This site posed a problem of mixed chemistry: methionines and aromatic rings, which favor burial, lay among lysines and arginines, whose charges need water or polar partners. The target was a bacterial TfoX N-terminal domain-containing protein, and the binder was a 114-residue nanobody. Every structure here was modelled, and every binding verdict was a prediction from the modelled interface, not a measurement.

Target sequence: MAYSEDIATHIRQALAHLPDVEEKKMFGGLAFMVNNKMCMTANANRMMCRIDPALHEEALQREGCTTVVMKGREYRGYVYIHADSLKTPADFDYWVSLAVDFNEKIKDA

Starting nanobody: QVQLVESGGGLVQAGGSLRLSCAASGSIAGAIIVGWYRQAPGKQRELVAAINIFGYTEYADSVKGRFTLSRDNAKNTVYLQMNSLKPEDTAVYYCNVIKDSDYWGQGTQVTVSS

Co-folded model of the target and the binder:
Amino acid sequence: MAYSEDIATHIRQALAHLPDVEEKKMFGGLAFMVNNKMCMTANANRMMCRIDPALHEEALQREGCTTVVMKGREYRGYVYIHADSLKTPADFDYWVSLAVDFNEKIKDA
Amino acid sequence: QVQLVESGGGLVQAGGSLRLSCAASGSIAGAIIVGWYRQAPGKQRELVAAINIFGYTEYADSVKGRFTLSRDNAKNTVYLQMNSLKPEDTAVYYCNVIKDSDYWGQGTQVTVSS
Repeated sequence: MAYSEDIATHIRQALAHLPDVEEKKMFGGLAFMVNNKMCMTANANRMMCRIDPALHEEALQREGCTTVVMKGREYRGYVYIHADSLKTPADFDYWVSLAVDFNEKIKDA
Repeated sequence: QVQLVESGGGLVQAGGSLRLSCAASGSIAGAIIVGWYRQAPGKQRELVAAINIFGYTEYADSVKGRFTLSRDNAKNTVYLQMNSLKPEDTAVYYCNVIKDSDYWGQGTQVTVSS
């Protein structure tokens, strides 16, 4: 199984009110593209969020949040949130709001 | 803005090989995802090979061992080496790069005759 159906369902429901959402299968996850830009992904035991890079260090203070690293390169503004830190709808909503807010900020960029 | 142009498609007999190229007009350095999708007539677009967000290359089960994805950062180009081609590999192949936005090429037709 390449991603958690539970995480995917929560993201899908959270983004249901938005126009222009496309789901895209990727290796290791299901990406939610909003306004043709990566917004969130559901992974096997975590969720990825693309947030305002200015909030990156503040976001890392929350439990279960880590920087996305690809071949030793840190991707500022991209964070993983471990499933164990997504215990309640409110935990989910916090991250969703950050991701959606950033997507709205950059949608025309 | 990044533009992607695929080339290298064509007609080939079963068992043959093709090398697809995807030339990018803008930098693909720092891209989150770089890879290839394909779409056969009447079917949904499917993932073929990609560099995942952990930085290593993965392949669909149907092509593993036969296809090899590579990139040349100096030439800003992504390649898909396709060996031991089968008729079921017949499709339009699309280059895909996710960076600041989701970029797609126009597609290149690959036709494998039996």

Numbering runs sequentially along each chain, not by an antibody scheme. All mutations were in the binder, and each candidate was compared with the parent, the best design up to that point.

## Candidate 1

The binder with p.Ala50Ser/p.Tyr59Arg was a weaker predicted hit than the parent. In CDR2, Ala50 had rested against target Phe27, which Tyr59 only grazed. The candidate had no reliable pose. Added polarity beside an aromatic ring may have been costly, but neither mutation was tested alone.

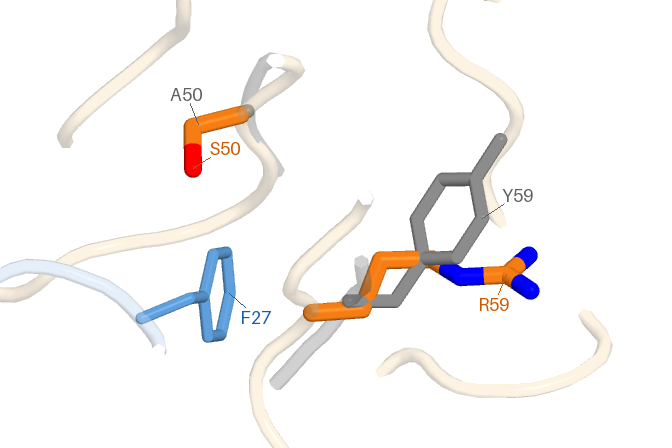
p.Ala50Ser/p.Tyr59Arg overlaid on the parent's pose near target Phe27, with old side chains gray, new ones orange and target residues blue. These views use one predicted model apiece and draw its polar contacts as dashes; the description keeps to bonds found in a majority of the models.

## Candidate 2

With p.Asn52Met, the binder's predicted hold on the target loosened. Asn52 in CDR2 had lightly brushed target Phe27 and Met70. Methionine offered more hydrophobic surface but gave up the amide's hydrogen bonding. No dependable pose emerged, leaving the cause uncertain.

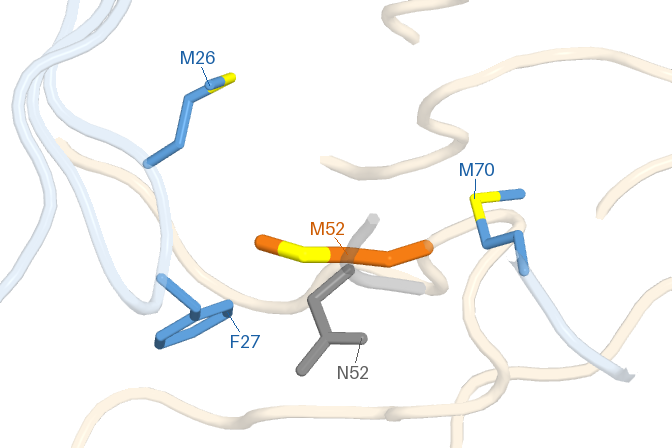
p.Asn52Met overlaid on the parent's pose, with target Met26, Phe27 and Met70.

## Candidate 3

When p.Gly55Asp/p.Tyr59His was introduced, the predicted verdict was impairment. These CDR2 positions had been marginal, Gly55 skimming target Met70 and Lys71, and Tyr59 skimming target Phe27. A carboxylate near a lysine might look attractive, but the model could not place this candidate confidently.

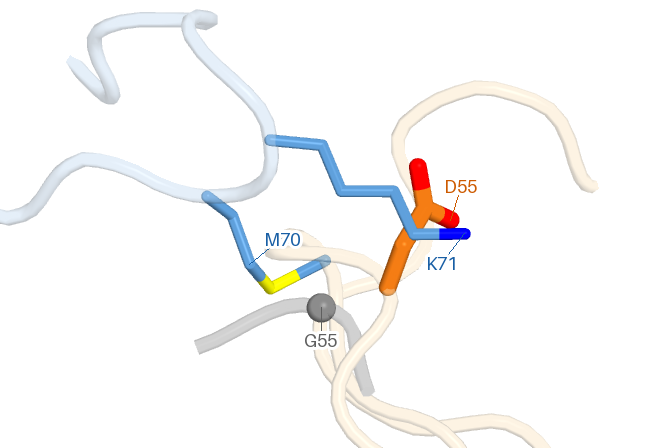
p.Gly55Asp overlaid on the parent's pose, with target Met70 and Lys71.

## Candidate 4

With p.Asp102Leu, the binder was predicted to hold the target less firmly. Asp102 in CDR3 had formed a salt bridge with target Lys24, lain against target Met33 and Asn36, and hydrogen-bonded to that asparagine through its backbone. Leucine cannot pair with a charge, which plausibly explained the loss, though the new pose was uncertain.

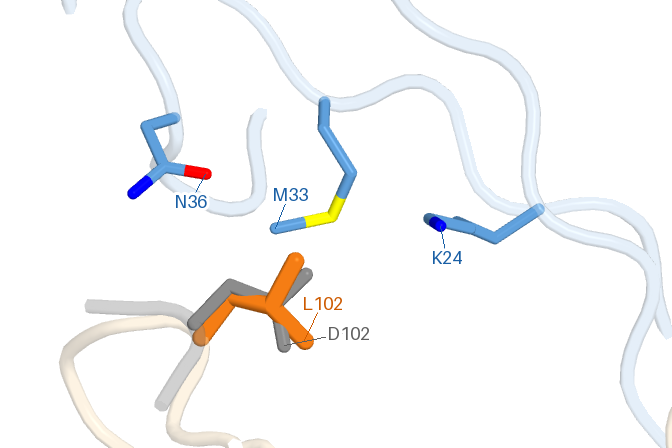
p.Asp102Leu, with target Lys24, Met33 and Asn36.

## Candidate 5

The mutation p.Asp102Ile rendered the binder less potent in predicted binding, again without a trustworthy pose. Two differently shaped hydrocarbons had now fallen short. The bridge to target Lys24 apparently outweighed any relief from removing a negative charge near target Glu22.

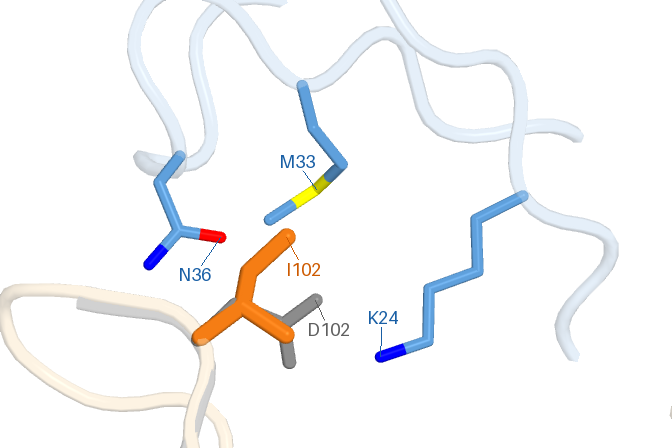
p.Asp102Ile overlaid on the parent's pose, with target Lys24, Met33 and Asn36.

## Candidate 6

The pair p.Gly30Thr/p.Asn52Ser counted as a loser for predicted binding. Gly30 in CDR1 had made a backbone hydrogen bond to target Tyr75, while Asn52 had sat at the edge of target Phe27 and Met70. Threonine restricts the backbone and serine shortens the reach, but without a settled pose neither could be blamed.

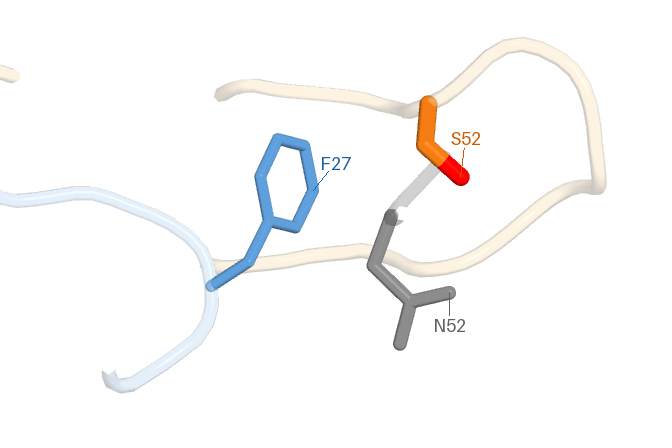
p.Asn52Ser, with target Phe27.

## Candidate 7

The binder with p.Ser101Gln was a weaker predicted hit than the parent. Ser101 in CDR3 had hydrogen-bonded to target Lys37. Glutamine can also accept such a bond, but its longer arm may have fitted poorly; no convincing pose was found.

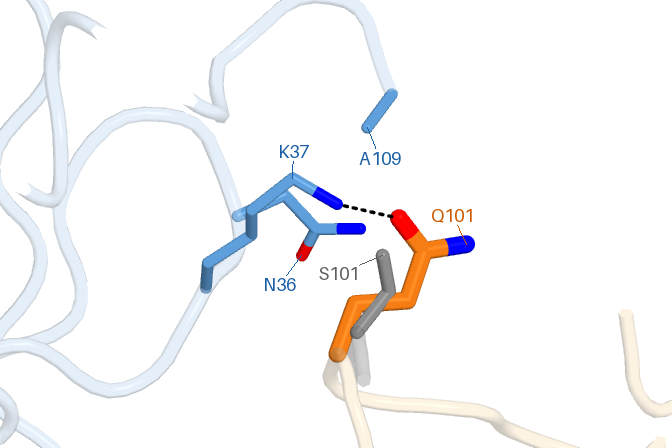
p.Ser101Gln, with target Asn36, Lys37 and Ala109.

## Candidate 8

With p.Ile98Leu, the predicted hold tightened. Ile98 in CDR3 had packed against target Lys24, Met33 and Met38, whereas Leu98 kept only Met38. Binder Asp102 shifted its packing from target Asn36 to Lys24, binder Arg45 lost its salt bridge to target Glu22, and binder Arg71 neared the like-charged target Lys71. These contacts did not explain the gain, though branching farther from the backbone may have eased the fit. This candidate became the parent.

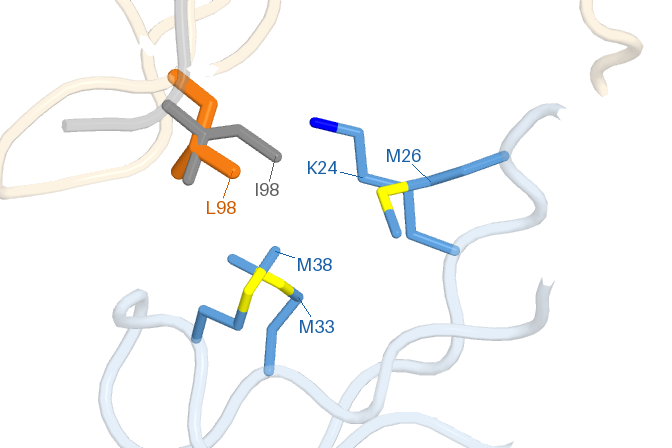
p.Ile98Leu, with target Lys24, Met26, Met33 and Met38.

## Candidate 9

When p.Tyr59Met/p.Asp102Leu was introduced, the predicted verdict was severe impairment, with no credible pose. Tyr59 had hardly met target Phe27, but Asp102 had still bridged to target Lys24. The earlier single mutations made the missing carboxylate a likely contributor, without clearing Met59.

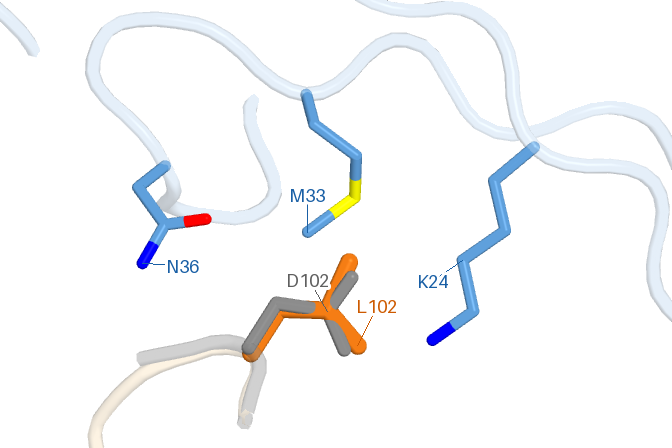
p.Asp102Leu overlaid on the parent's pose, with target Lys24, Met33 and Asn36.

## Candidate 10

With p.Tyr56Pro/p.Glu58Ser, the binder was predicted to hold the target more firmly. In CDR2, neither residue at position 56 made a lasting contact, and Ser58 lay against target Phe27 as Glu58 had.

The neighbors changed more. Binder Asn52 now packed against target Met26 and hydrogen-bonded to the backbone of target Phe27. Binder Ile32 exchanged target Met70 for Met38, and binder Arg71 no longer lay close to target Lys71. Proline may have stiffened the loop, or serine may have removed an awkward charge. Both were carried forward.

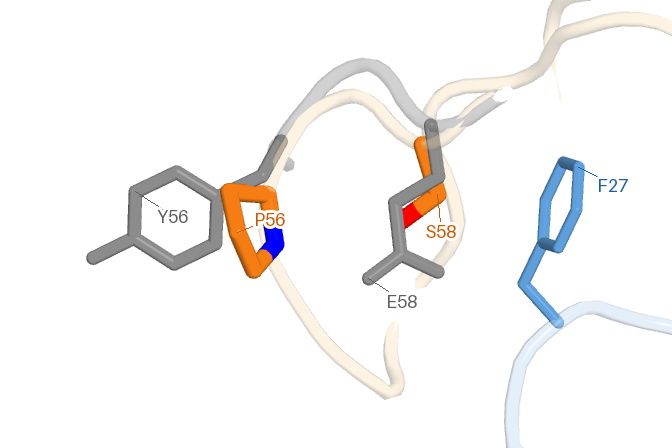
p.Tyr56Pro/p.Glu58Ser, with target Phe27.

## Candidate 11

The mutation p.Gly55Gln rendered the binder far more potent in predicted binding. Gly55 had made no steady contact in this parent, whereas Gln55 reached target Phe27 and Gly28. A long, neutral side chain probably covered loop surface that glycine had left open, outweighing a lost backbone hydrogen bond from binder Asp100 to target Lys37. Gln55 was kept.

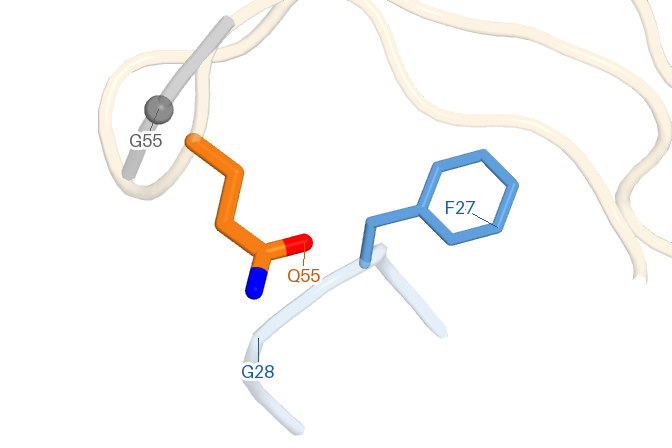
p.Gly55Gln, with target Phe27 and Gly28.

## Candidate 12

The mutation p.Ser101Gly counted as a loser for predicted binding. Serine's hydrogen bond to target Lys37 disappeared, and glycine only brushed target Asn36 and Lys37. The backbone hydrogen bond of binder Asp100 moved from target Arg50 to Lys37, and binder Ile33 gained contact with target Lys24. In this parent, those changes apparently did not repay the lost hydroxyl.

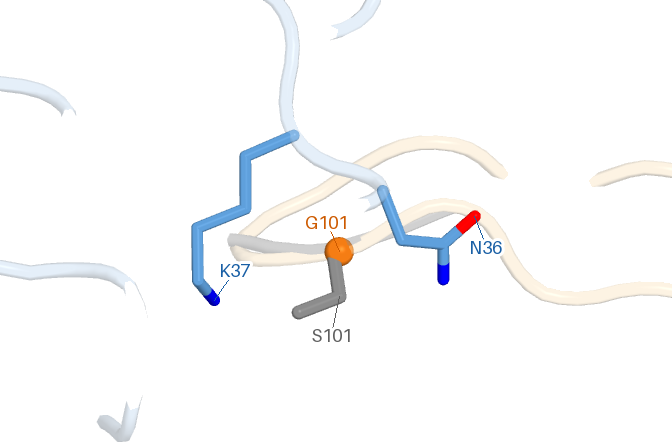
p.Ser101Gly, with target Asn36 and Lys37.

## Candidate 13

The binder with p.Ile32Phe/p.Ile33Trp/p.Asn52Gln/p.Gln55Thr was a much weaker predicted hit and could not be placed reliably. In CDR1, Ile32 had contacted target Met38, Tyr75 and Tyr78, and Ile33 target Met26. The larger rings may have crowded that surface. Lengthening Asn52 and shortening Gln55 could equally have spoiled their grip around target Phe27.

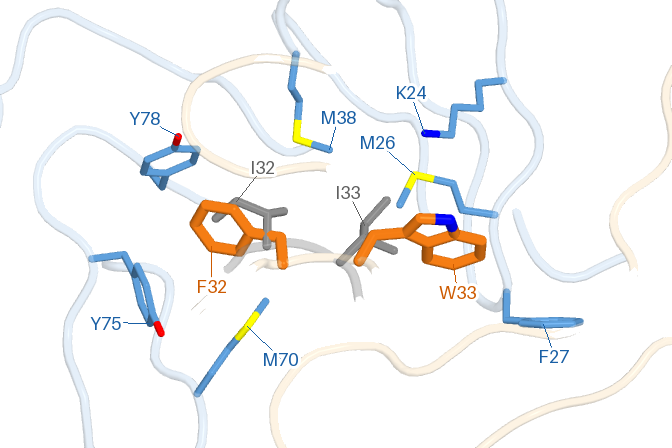
p.Ile32Phe/p.Ile33Trp, with target Met26, Met38, Tyr75 and Tyr78 among the residues drawn.

## Candidate 14

With p.Asn52Pro/p.Phe54Leu/p.Ser58Asp/p.Leu98Phe, the predicted hold loosened greatly, and the pose became uncertain. Phe54 in CDR2 had nestled among target Met26, Gly28, Gly29, Thr41, Asn43, Met48 and Tyr80, a space leucine might underfill. Pro52 removed a hydrogen-bonding amide, Asp58 put charge where serine had met target Phe27, and Phe98 added bulk where leucine had met target Met33 and Met38. Their effects were inseparable.

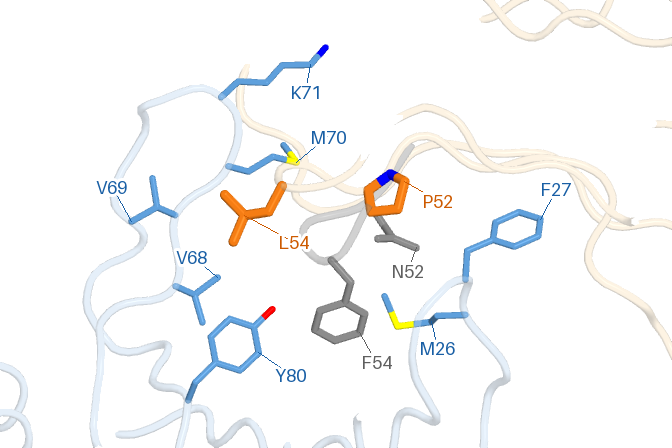
p.Asn52Pro/p.Phe54Leu overlaid on the parent's pose, with target residues including Met26, Phe27, Met70 and Tyr80.

## Candidate 15

When p.Gly30Asp/p.Ile32Trp/p.Phe54Val/p.Asp102Leu was introduced, the predicted verdict was severe impairment. The mutations altered Gly30, whose backbone had bonded to target Tyr75, enlarged the well-packed Ile32, shrank Phe54 and removed the bridge to target Lys24. No firm pose resulted, and only Leu102 had been shown to be unfavorable by itself.

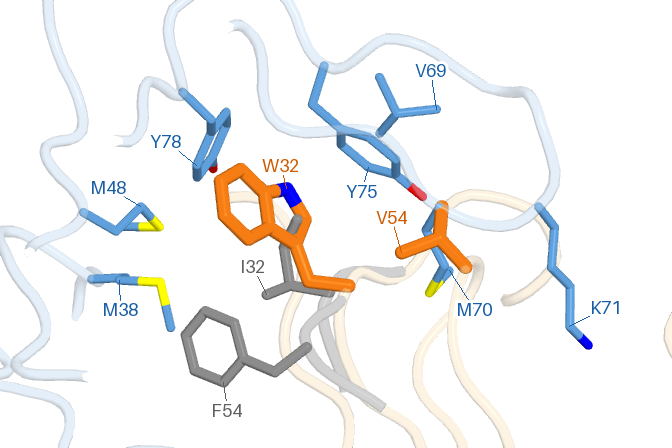
p.Ile32Trp/p.Phe54Val overlaid on the parent's pose, with target residues including Met38, Met48, Tyr75 and Tyr78.

## Candidate 16

With p.Ser58Lys, the binder was predicted to hold the target less firmly. Both side chains lay against target Phe27, so the contacts did not explain the difference. A long, charged residue may have been harder to accommodate there than a small, neutral one.

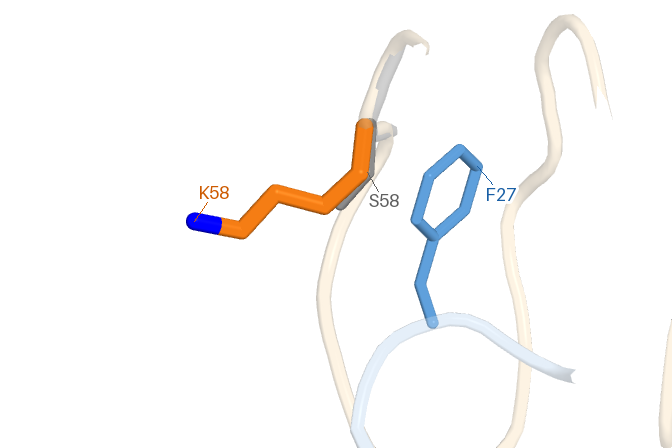
p.Ser58Lys, with target Phe27.

## Candidate 17

The set p.Ile32Glu/p.Ile33Leu/p.Tyr59Thr/p.Ser101Gly rendered the binder more potent in predicted binding. Glu32 kept isoleucine's packing against target Met38 and Tyr78, lost target Tyr75, and added a hydrogen bond to Tyr78. Leu33 still met target Met26, Thr59 still only grazed target Phe27, and Gly101 gave up the bond to target Lys37.

Elsewhere, binder Ile53 traded target Met70 for Tyr78, binder Pro56 reached Met70, and binder Asp100 packed against target Lys37. Binder Gly30 lost its bond to target Tyr75, and binder Tyr37 its packing against target Lys24. The new hydrogen bond may have helped, but no mutation could take sole credit. All four were kept, although Gly101 alone had been unfavorable.

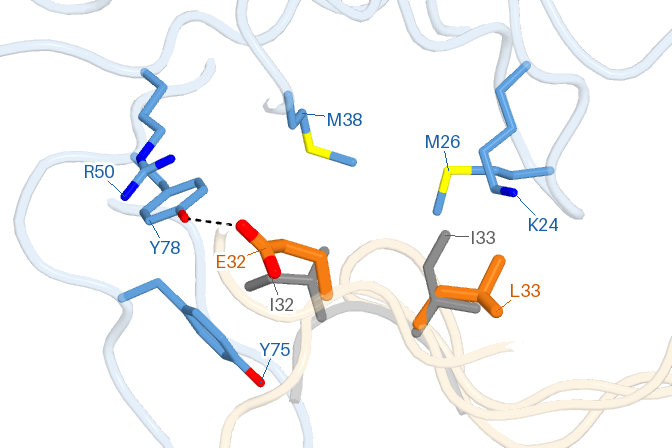
p.Ile32Glu/p.Ile33Leu, with target residues including Met26, Met38, Tyr75 and Tyr78.

## The resulting design

Candidate 17 was the best overall, with a confidently modelled interface and far better predicted binding than the start. It carried p.Ile32Glu/p.Ile33Leu/p.Gly55Gln/p.Tyr56Pro/p.Glu58Ser/p.Tyr59Thr/p.Ile98Leu/p.Ser101Gly.

Final nanobody: QVQLVESGGGLVQAGGSLRLSCAASGSIAGAELVGWYRQAPGKQRELVAAINIFQPTSTADSVKGRFTLSRDNAKNTVYLQMNSLKPEDTAVYYCNVLKDGDYWGQGTQVTVSS

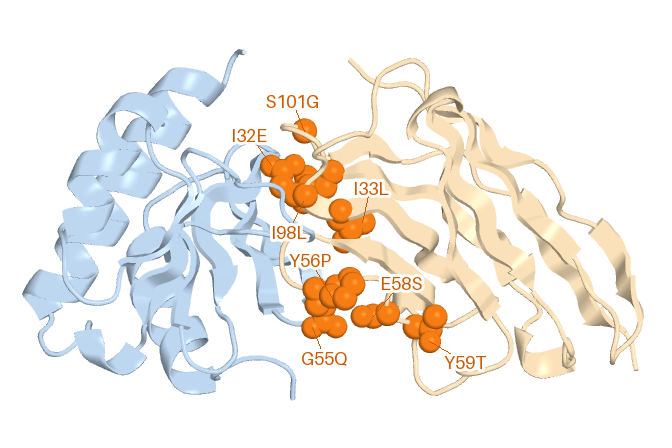
The whole final complex, with the target pale blue, the binder pale orange and side chains that differ from the start as orange spheres.

## What the predictions favored

The predictions favored close, uncharged cover around target Met26 and Phe27. The binder supplied it through aliphatic Leu33, Leu47 and Ala50, small Ser58, and the amides of Asn52 and Gln55, the latter giving the clearest single gain. Binder Phe54 made the broadest contact, although it was never mutated alone. Near the target's tyrosines, binder Ile53 provided packing and Glu32 a hydrogen bond to Tyr78.

In CDR3, the predictions favored leucine at position 98 beside the target's methionines, and carboxylates facing its basic residues: binder Asp102 paired with target Lys24, and binder Asp100 with target Lys37 and Arg50. Binder Asn96 added a hydrogen bond to target Lys24.

The changes to avoid in the binder were hydrocarbons at 102, methionine at 52, lysine at 58 and glutamine at 101, while glycine at 101 gave mixed results. Large aromatics at 32, 33 or 98, smaller residues at 54 and other replacements of Asn52 appeared only in losing combinations, so the predictions argued against them less directly.